Q: The target is an Rpn family recombination-promoting nuclease/putative transposase from Phascolarctobacterium succinatutens.

Target sequence: MQDLATKFANLTIQSDFIFKKVMSRKRICKHLLEELLQIEIADINYLEAEKTLEPEYTSRGIRLDIIVADDKNTHYNLEMQVKNNKNPDTDTYVLPKRSRYYQALLDIDLLQKGQPYDLLPPTFIIFICVFDFFEQGNYVYTLKKRCLENLELELPDEATTMILNTKGTHGDISKDIKSFYDYV

Starting binder: DDDDDDLDADDFDDAELQAQLRRLLNVAEEDAEELARNGDDSDDVDLARNIIMLYRFLLRLVEAAQQ

Predicted structure:
Amino acid sequence: MQDLATKFANLTIQSDFIFKKVMSRKRICKHLLEELLQIEIADINYLEAEKTLEPEYTSRGIRLDIIVADDKNTHYNLEMQVKNNKNPDTDTYVLPKRSRYYQALLDIDLLQKGQPYDLLPPTFIIFICVFDFFEQGNYVYTLKKRCLENLELELPDEATTMILNTKGTHGDISKDIKSFYDYV
Amino acid sequence: DDDDDDLDADDFDDAELQAQLRRLLNVAEEDAEELARNGDDSDDVDLARNIIMLYRFLLRLVEAAQQ
């Protein structure tokens, strides 16, 4: 009855559902963040249930993101990606500008009108990818704004994008994160 | 510490979650092997392998968080 495209869409929905079910467990999500960032987090709170956008209001399909705030008010947006989607018309990958758009939505939600900009909290946009976006084999790619004229200079805007590559084979990561990878 | 939420379903959910992930992983591995035997490299085989990698990653994460 259903065609192949429908069956694979259902498989993608199923994998996305189980990912979110795993990450909805505070102990598990907290552990991943602590190991990925090499920090200690006392507590986290989930913001996903506080629907800042209604599906019908945005006219886009629901992407069930996990947004978490820790005890220091650092905010984390966690997304899983099972396929590196590409716009066939422009031959461009969707993930980079999706990251930029999600950062903008998060910043608007976090800073009330009239507040000074230094009240923006630290944010992480984290993609867990079952593909290697940059094809370099790194376990993790950490992306921040740097000065092109002197790459040692970093803009301290406290906005970080991370791509966790489950196909990674090398890089400087914790032993616990390394144990999550399928080594063979 | 983590037990402030009463004795809710955290421990129970982790065990069921681990079992669910194991079942999903076994099915996905069988499906990927069947596809690989029967076909050339296709997007279907790549998607199946990616889902296997996700489930293995998640299973190991759940196991590590229980320690």
């Amino acid at each position: 009855m259903q065609d192949l495209a429908t069956k694979f869409a259902n498989l993608t929905i199923q994998s996305d559902f189980i990912f979110k079910k795993v990450m909805s467990r505070k102990r598990i999500c907290k552990h991943l963040l602590e190991e990925l960032l090499q920090i200690e987090i006392a507590d986290i709170n989930y913001l996903e249930a506080e629907k800042t956008l209604e599906p019908e209001y945005t006219s886009r399909g629901i992407r069930l993101d996990i947004i978490v705030a820790d005890d220091k008010n650092t905010h984390y947006n966690l997304e899983m990606q099972v396929k590196n989607n590409k716009n066939p018309d422009t031959d461009t990958y969707v993930l980079p500008k999706r990251s930029r758009y999600y950062q903008a939505l998060l910043d608007i939600d976090l800073l009330q009108k009239g507040q000074p900009y230094d009240l923006l909290p630290p944010t992480f946009i984290i993609f867990i990818c079952v593909f290697d976006f940059f094809e370099q084999g790194n376990y993790v790619y950490t992306l921040k704004k740097r000065c092109l004229e002197n790459l040692e200079l970093e803009l301290p805007d406290e906005a970080t994008t991370m791509i966790l590559n489950t196909k990674g084979t090398h890089g400087d990561i914790s032993k616990d994160i390394k144990s999550f990878y399928d080594y063979v | 510490d983590d037990d402030d939420d009463d004795l809710d379903a955290d421990d129970f959910d982790d065990a069921e979650l681990q079992a669910q992930l194991r079942r999903l992983l076994n099915v996905a591995e069988e499906d990927a092997e069947e596809l690989a035997r029967n076909g050339d490299d296709s997007d279907d085989v790549d998607l199946a392998r990616n889902i296997i990698m996700l489930y293995r990653f998640l299973l190991r994460l759940v196991e590590a968080a229980q320690q």

A: All structures and binding effects here are computed, and only experiments could confirm them.

Q: What does p.Leu24Gln + p.Leu58Phe + p.Arg60Lys do to the starting binder, the first parent?

A: Predicted binding is weaker. Binder Gln24 keeps leucine's neighbors, Phe58 adds target Ile18 to Phe19 and Val22, and Lys60 moves a hydrogen bond from the backbone of target Tyr181 to that of Ser179. Elsewhere, contacts with target Thr166 and Lys167 disappear, possibly outweighing the gains.

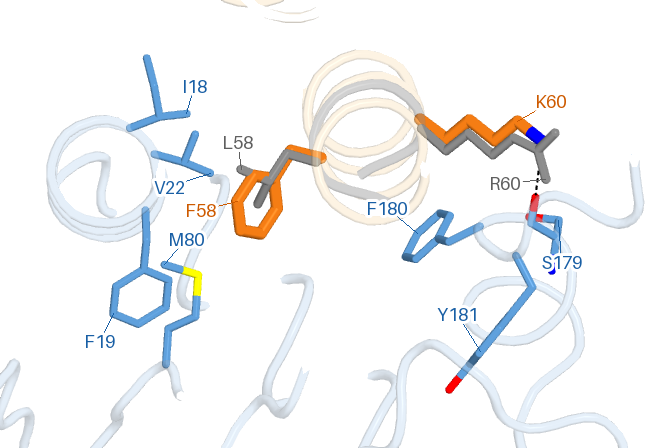
Mutations p.Arg60Lys + p.Leu58Phe near target Phe19, Val22 and Phe180, with old side chains gray, new ones orange and target residues blue. Each close-up shows one of several predicted models, with close polar atoms joined by dashes; the discussion ignores those that don't recur across predictions.

Q: And p.Asp10Gln + p.Leu24Trp + p.Arg60Asn?

A: The calculation disfavors it. Binder Gln10 loses a marginal contact with target Arg25, Trp24 trades target Gln14 for Phe17, and Asn60 hydrogen-bonds to the target backbone at Ser179 and Phe180. The binder's first helix sheds other contacts, perhaps to accommodate the bulky tryptophan.

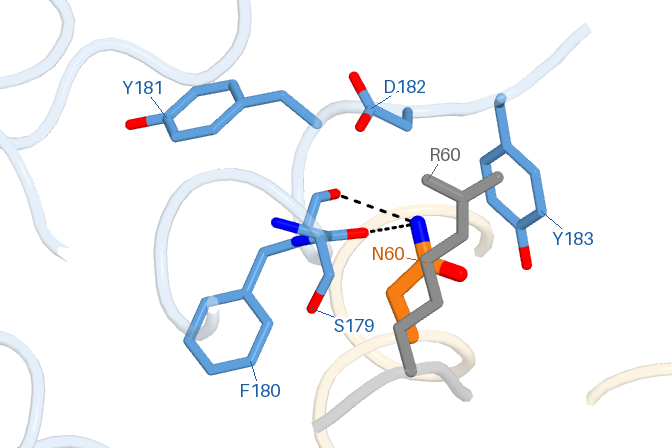
Mutation p.Arg60Asn beside target Ser179, Phe180 and Tyr183.

Q: How does p.Leu54Phe + p.Phe57Ala + p.Leu58Ile fare?

A: It is predicted to destabilize the complex greatly, leaving no reliable binding geometry. In the parent, these second-helix residues cover a hydrophobic target surface including Met80, Phe180 and Phe19. Removing a ring while reshaping its neighbors probably spoils the fit.

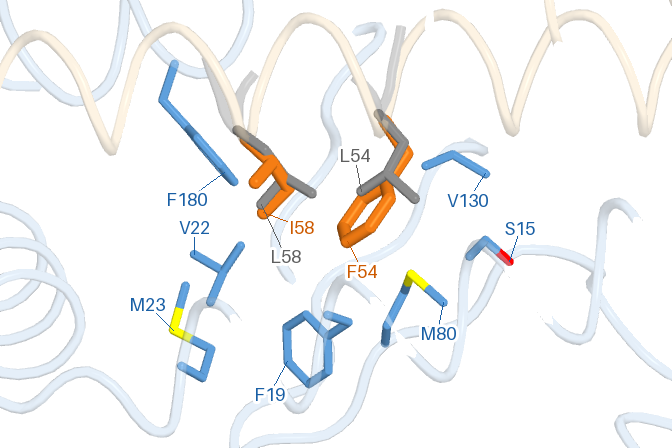
Mutations p.Leu54Phe + p.Leu58Ile with target Phe19, Val22, Met80 and Val130.

Q: What about p.Asp13Glu + p.Leu58Phe + p.Leu61Asp?

A: Predicted binding is far weaker, and the binder cannot be placed with confidence. Its Leu61 normally nestles among target Ile28, Leu32 and Phe180. Burying a carboxylate there would be costly, making aspartate the likeliest cause.

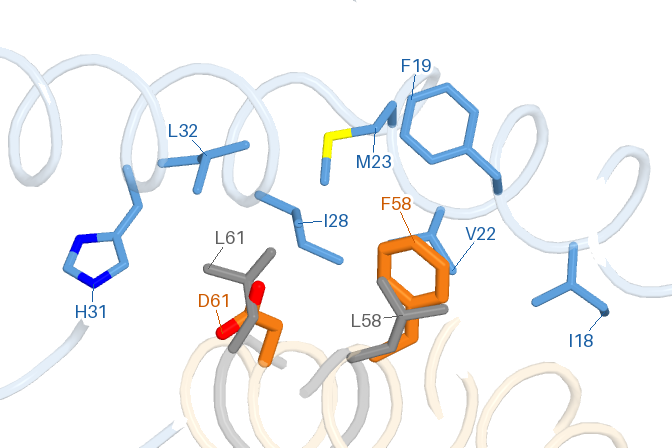
Mutations p.Leu58Phe + p.Leu61Asp with target Phe19, Val22, Ile28 and Leu32.

Q: What follows from p.Asp14Gln + p.Asp44Gly + p.Asn50Thr?

A: This round is disfavored by the calculation. Neutral Gln14 gives up the binder's salt bridges from that position to target Arg25 and Arg27, and Gly44 hardly reaches target Phe8. Binder Thr50 retains target Val130 but loses the hydrogen bond to Val82's backbone. Any of these losses could matter.

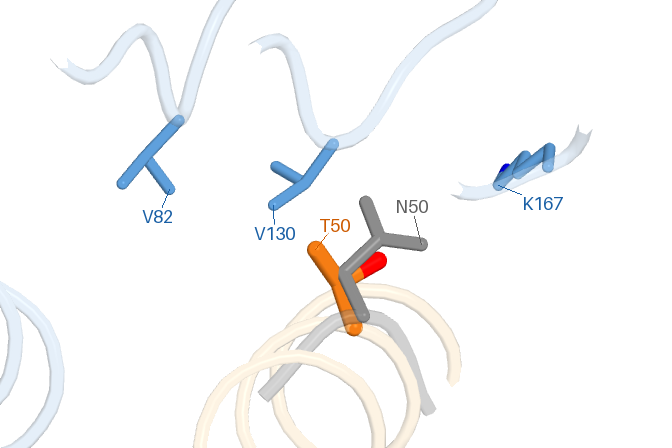
Mutation p.Asn50Thr near target Val82, Val130 and Lys167.

Q: And p.Asp2Glu + p.Met53Phe + p.Leu58Arg?

A: The calculation strongly disfavors it and finds no dependable arrangement. In the parent, loop residue Asp2 has no lasting target contact, Met53 lies against target Lys167, and Leu58 meets target Phe19 and Val22. Arginine's charge probably suits that last, oily site poorly.

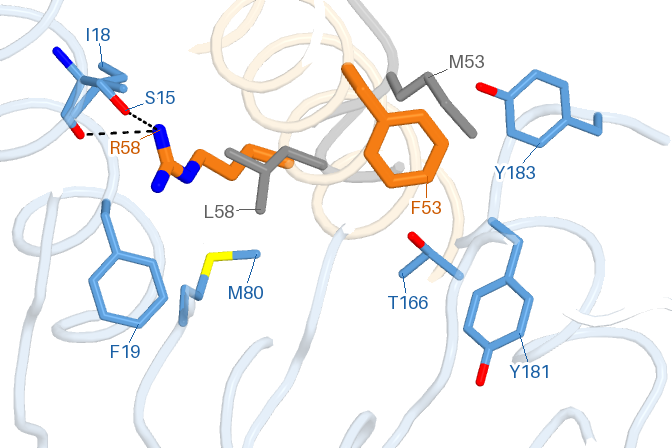
Mutations p.Leu58Arg + p.Met53Phe with target Ile18, Phe19 and Thr166.

Q: What happens with p.Asn50Trp + p.Leu54Asn + p.Ala65Phe?

A: Predicted binding is much weaker, with a structure too uncertain to interpret. Large rings replace binder Asn50, which bonds to the backbone of target Val82, and Ala65, which sits against target Ile28 and His31. Crowding is plausible, as is lost packing at binder position 54.

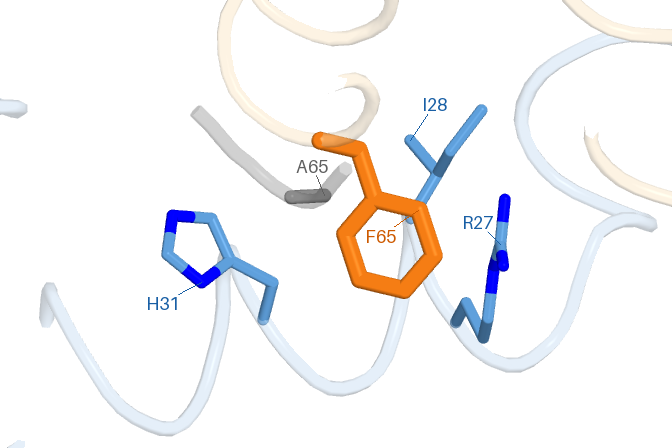
Mutation p.Ala65Phe beside target Arg27, Ile28 and His31.

Q: How about p.Asp2Phe + p.Gln20Trp + p.Leu58Ala?

A: It is predicted to destabilize the complex substantially. Binder Phe2 stays unengaged, while Trp20 gains target Phe17 but forfeits the hydrogen bond to Lys21. Binder Ala58 no longer reaches target Phe19, which may leave a hydrophobic gap.

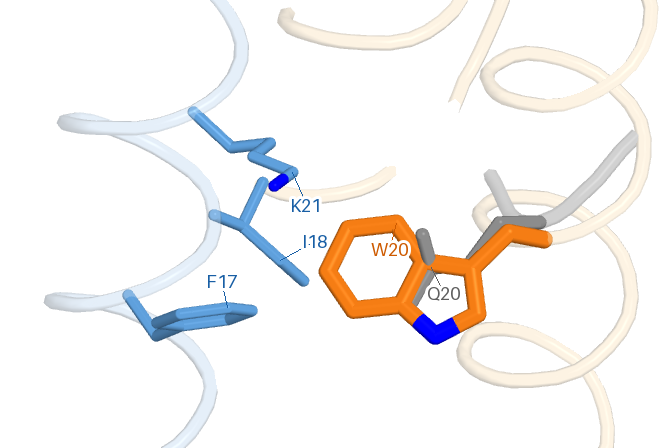
Mutation p.Gln20Trp with target Phe17, Ile18 and Lys21.

Q: What does p.Asp13Ile + p.Arg60Ala + p.Leu61Met give?

A: Predicted binding is stronger, and this becomes the parent. Binder Ile13 still rests on target Arg25, and Ala60 keeps target Phe180 while dropping the bond to Tyr181. Binder Met61 keeps target Leu32 and exchanges Ile28 and Phe180 for Ile177, while binder Phe57 gains target Ile128. Flexible methionine and helix-friendly alanine may help the helix settle, but no mutation is tested alone.

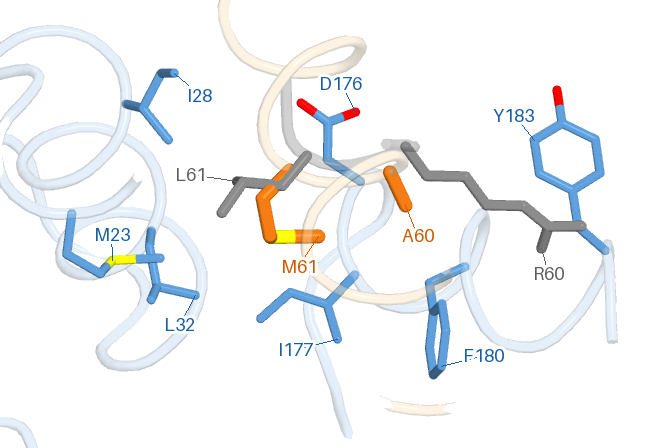
Mutations p.Leu61Met + p.Arg60Ala among target Leu32, Ile177 and Phe180.

Q: On that parent, what of p.Leu21Ala + p.Asp44Asn + p.Ala64Pro?

A: It is heavily disfavored by the calculation. Binder Ala21 and Asn44 only graze target Ile18 and Phe8, respectively, and Pro64 loses target Asp176. Proline also lacks the backbone amide hydrogen a helix uses, so it may distort the binder.

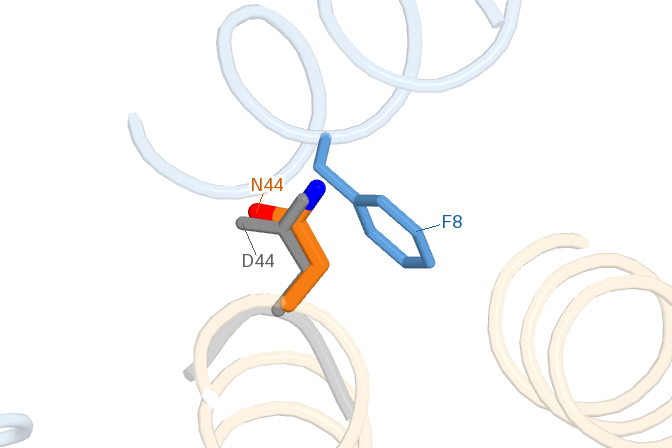
Mutation p.Asp44Asn next to target Phe8.

Q: And p.Leu54Gln + p.Ala60Val + p.Ala65Ser?

A: Predicted binding is essentially unchanged, so the parent stays. Binder Gln54 retains target Met80 and Val82 and hydrogen-bonds to Ser15, which may offset the cost of burying its amide. Binder Val60 and Ser65 keep the alanines' partners.

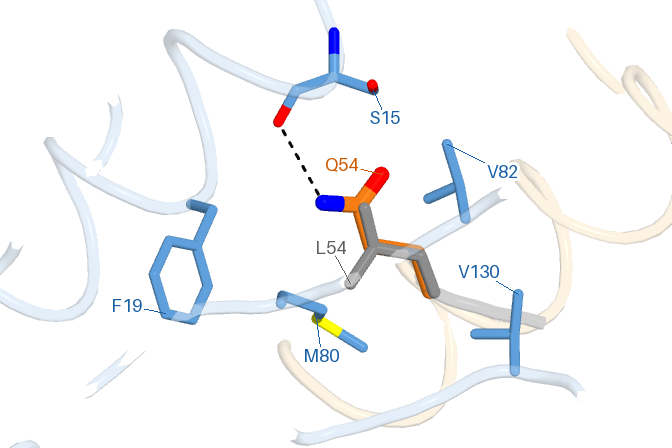
Mutation p.Leu54Gln with target Ser15, Met80 and Val82.

Q: Where does p.Leu17Tyr + p.Leu35Asn + p.Met61Asn lead?

A: To far weaker predicted binding. Binder Tyr17 adds target Arg25, but Asn35 lets go of target Phe8, and Asn61 merely brushes target Ile28 and Leu32. Short polar side chains seem poor substitutes at these nonpolar sites.

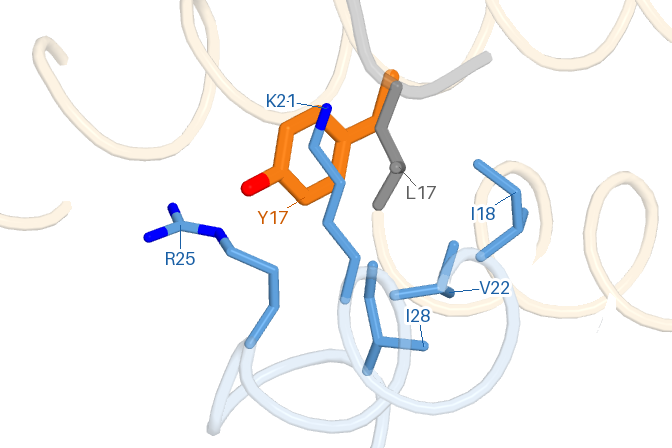
Mutation p.Leu17Tyr near target Lys21, Val22 and Arg25.

Q: What about p.Leu17Asp + p.Glu34Asp + p.Leu54Val?

A: The calculation disfavors it sharply. Binder Asp17 forms a salt bridge with target Lys21 but leaves Val22, the shorter Asp34 loses its bridge to target Lys7, and Val54 swaps target Val82 for Val130. Bridges to target Arg25 and Arg27 also break, so the new ion pair apparently cannot compensate.

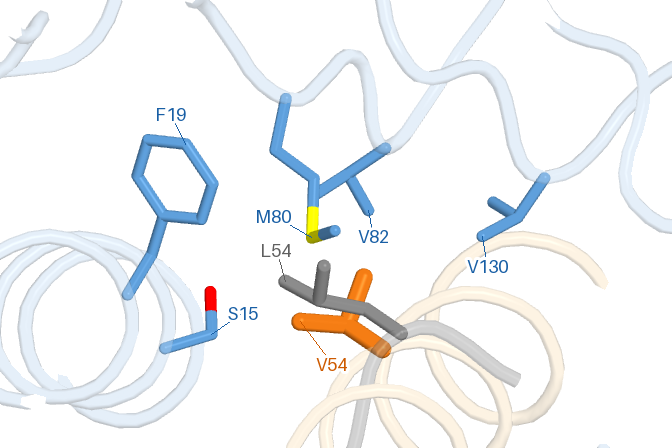
Mutation p.Leu54Val with target Met80, Val82 and Val130.

Q: How does p.Asp44His + p.Leu47Phe + p.Ala65Glu compare?

A: It is predicted to stabilize the complex and is carried forward as the parent. Binder His44 reaches target Leu4 as well as Phe8, and Phe47 adds target Phe8 and Leu11 to Val82. At the helix's other end, Glu65 hydrogen-bonds to target His31. The rings plausibly cover the hydrophobic patch more fully, though the mutations' contributions cannot be separated.

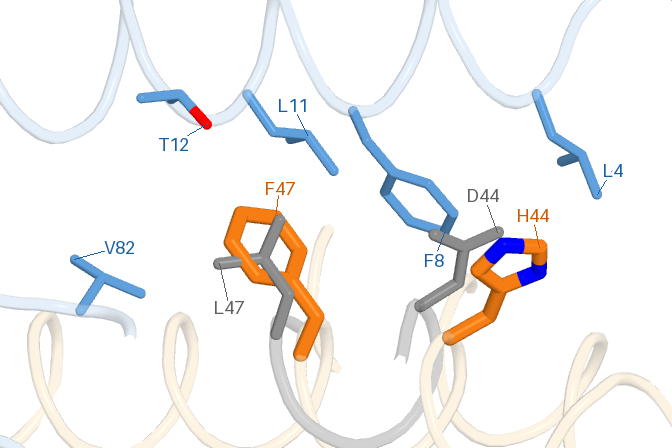
Mutations p.Leu47Phe + p.Asp44His with target Leu4, Phe8, Leu11 and Val82.

Q: And p.Asp10Gly + p.Phe47Tyr + p.Tyr55Lys?

A: Predicted binding is much weaker. Binder Gly10 loses the salt bridge to target Arg25, and neighboring bridges to Arg27 vanish. Binder Tyr47 hydrogen-bonds to target Thr12 but leaves Phe8 and Leu11, while binder Lys55 loses target Gln14 and Ile18. Both charge pairing and packing appear to suffer.

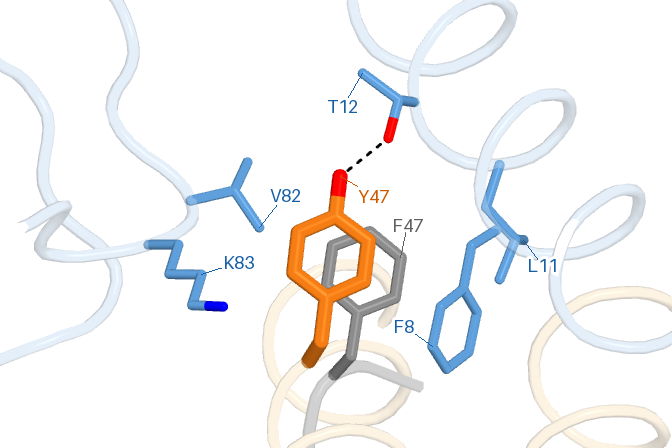
Mutation p.Phe47Tyr near target Phe8, Thr12, Val82 and Lys83.

Q: What does p.Asp10Glu + p.Met53Glu + p.Ala64Arg do?

A: The calculation neither favors nor disfavors it, and the parent is retained. Binder Glu10 still pairs with target Arg25, while Glu53 and Arg64 form salt bridges to target Lys167 and Asp176, respectively. Binder Glu65 loses its bond to target His31. Stripping water from the new charges may cancel their benefit.

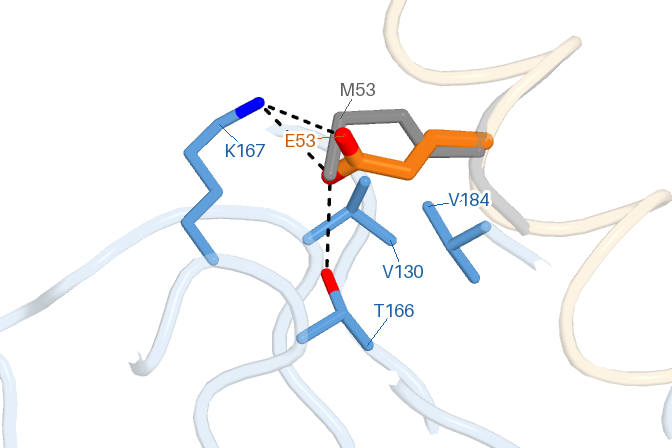
Mutation p.Met53Glu with target Val130, Thr166, Lys167 and Val184.

Q: And p.Leu17Ile + p.Gln20Glu + p.Ala64Arg?

A: Predicted binding stays about level, so the parent stands. Binder Ile17 trades target Val22 for Arg25, and Glu20 replaces a hydrogen bond to target Lys21 with a salt bridge. Binder Arg64 pairs with target Asp176 and takes over from binder Glu65 in bonding to target His31. These exchanges seem to balance.

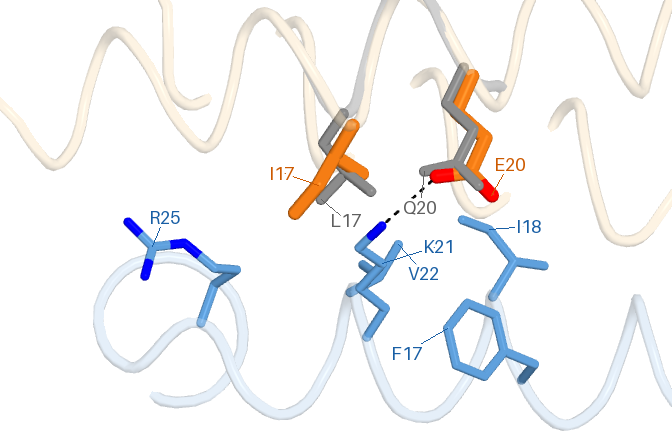
Mutations p.Leu17Ile + p.Gln20Glu near target Ile18, Lys21, Val22 and Arg25.

Q: Which design comes out best overall?

A: The calculation favors the one carrying p.Asp13Ile + p.Asp44His + p.Leu47Phe + p.Arg60Ala + p.Leu61Met + p.Ala65Glu. Its predicted binding is stronger than the starting binder's, and its interface is modelled confidently.

Final binder: DDDDDDLDADDFIDAELQAQLRRLLNVAEEDAEELARNGDDSDHVDFARNIIMLYRFLLAMVEAEQQ

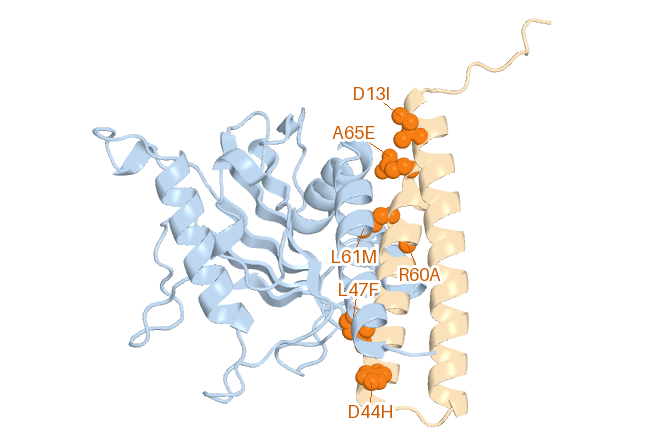
The whole final complex, with the target pale blue, the binder pale orange and side chains that differ from the start as orange spheres.

Q: What does this target want from a binder?

A: Every round combines mutations, so preferences at single positions are inferences. The predictions favor a largely hydrophobic face on the binder's second helix: Phe57 against target Ile128 and Phe180, Leu58 against target Phe19 and Val22, and methionine or leucine at 61 against target Leu32. Rings at binder positions 44 and 47 suit the patch around target Phe8, and Tyr55 suits target Gln14 and Ile18. Binder position 60 can be small, 65 accepts glutamate, and 54 takes leucine or a glutamine with a hydrogen-bond partner.

On the binder's first helix, the predictions favor leucines at 17, 21 and 24 along target Ile18 and Val22, and acids at 10, 11 and 14 facing target Arg25 and Arg27. They disfavor combinations that replace binder Leu58, strip the ring from 57, put aspartate or asparagine at 61, or introduce proline at 64. Extra salt bridges from binder positions 20, 53 and 64 bring no clear predicted gain, so preserving the hydrophobic fit and the existing acidic patch comes first.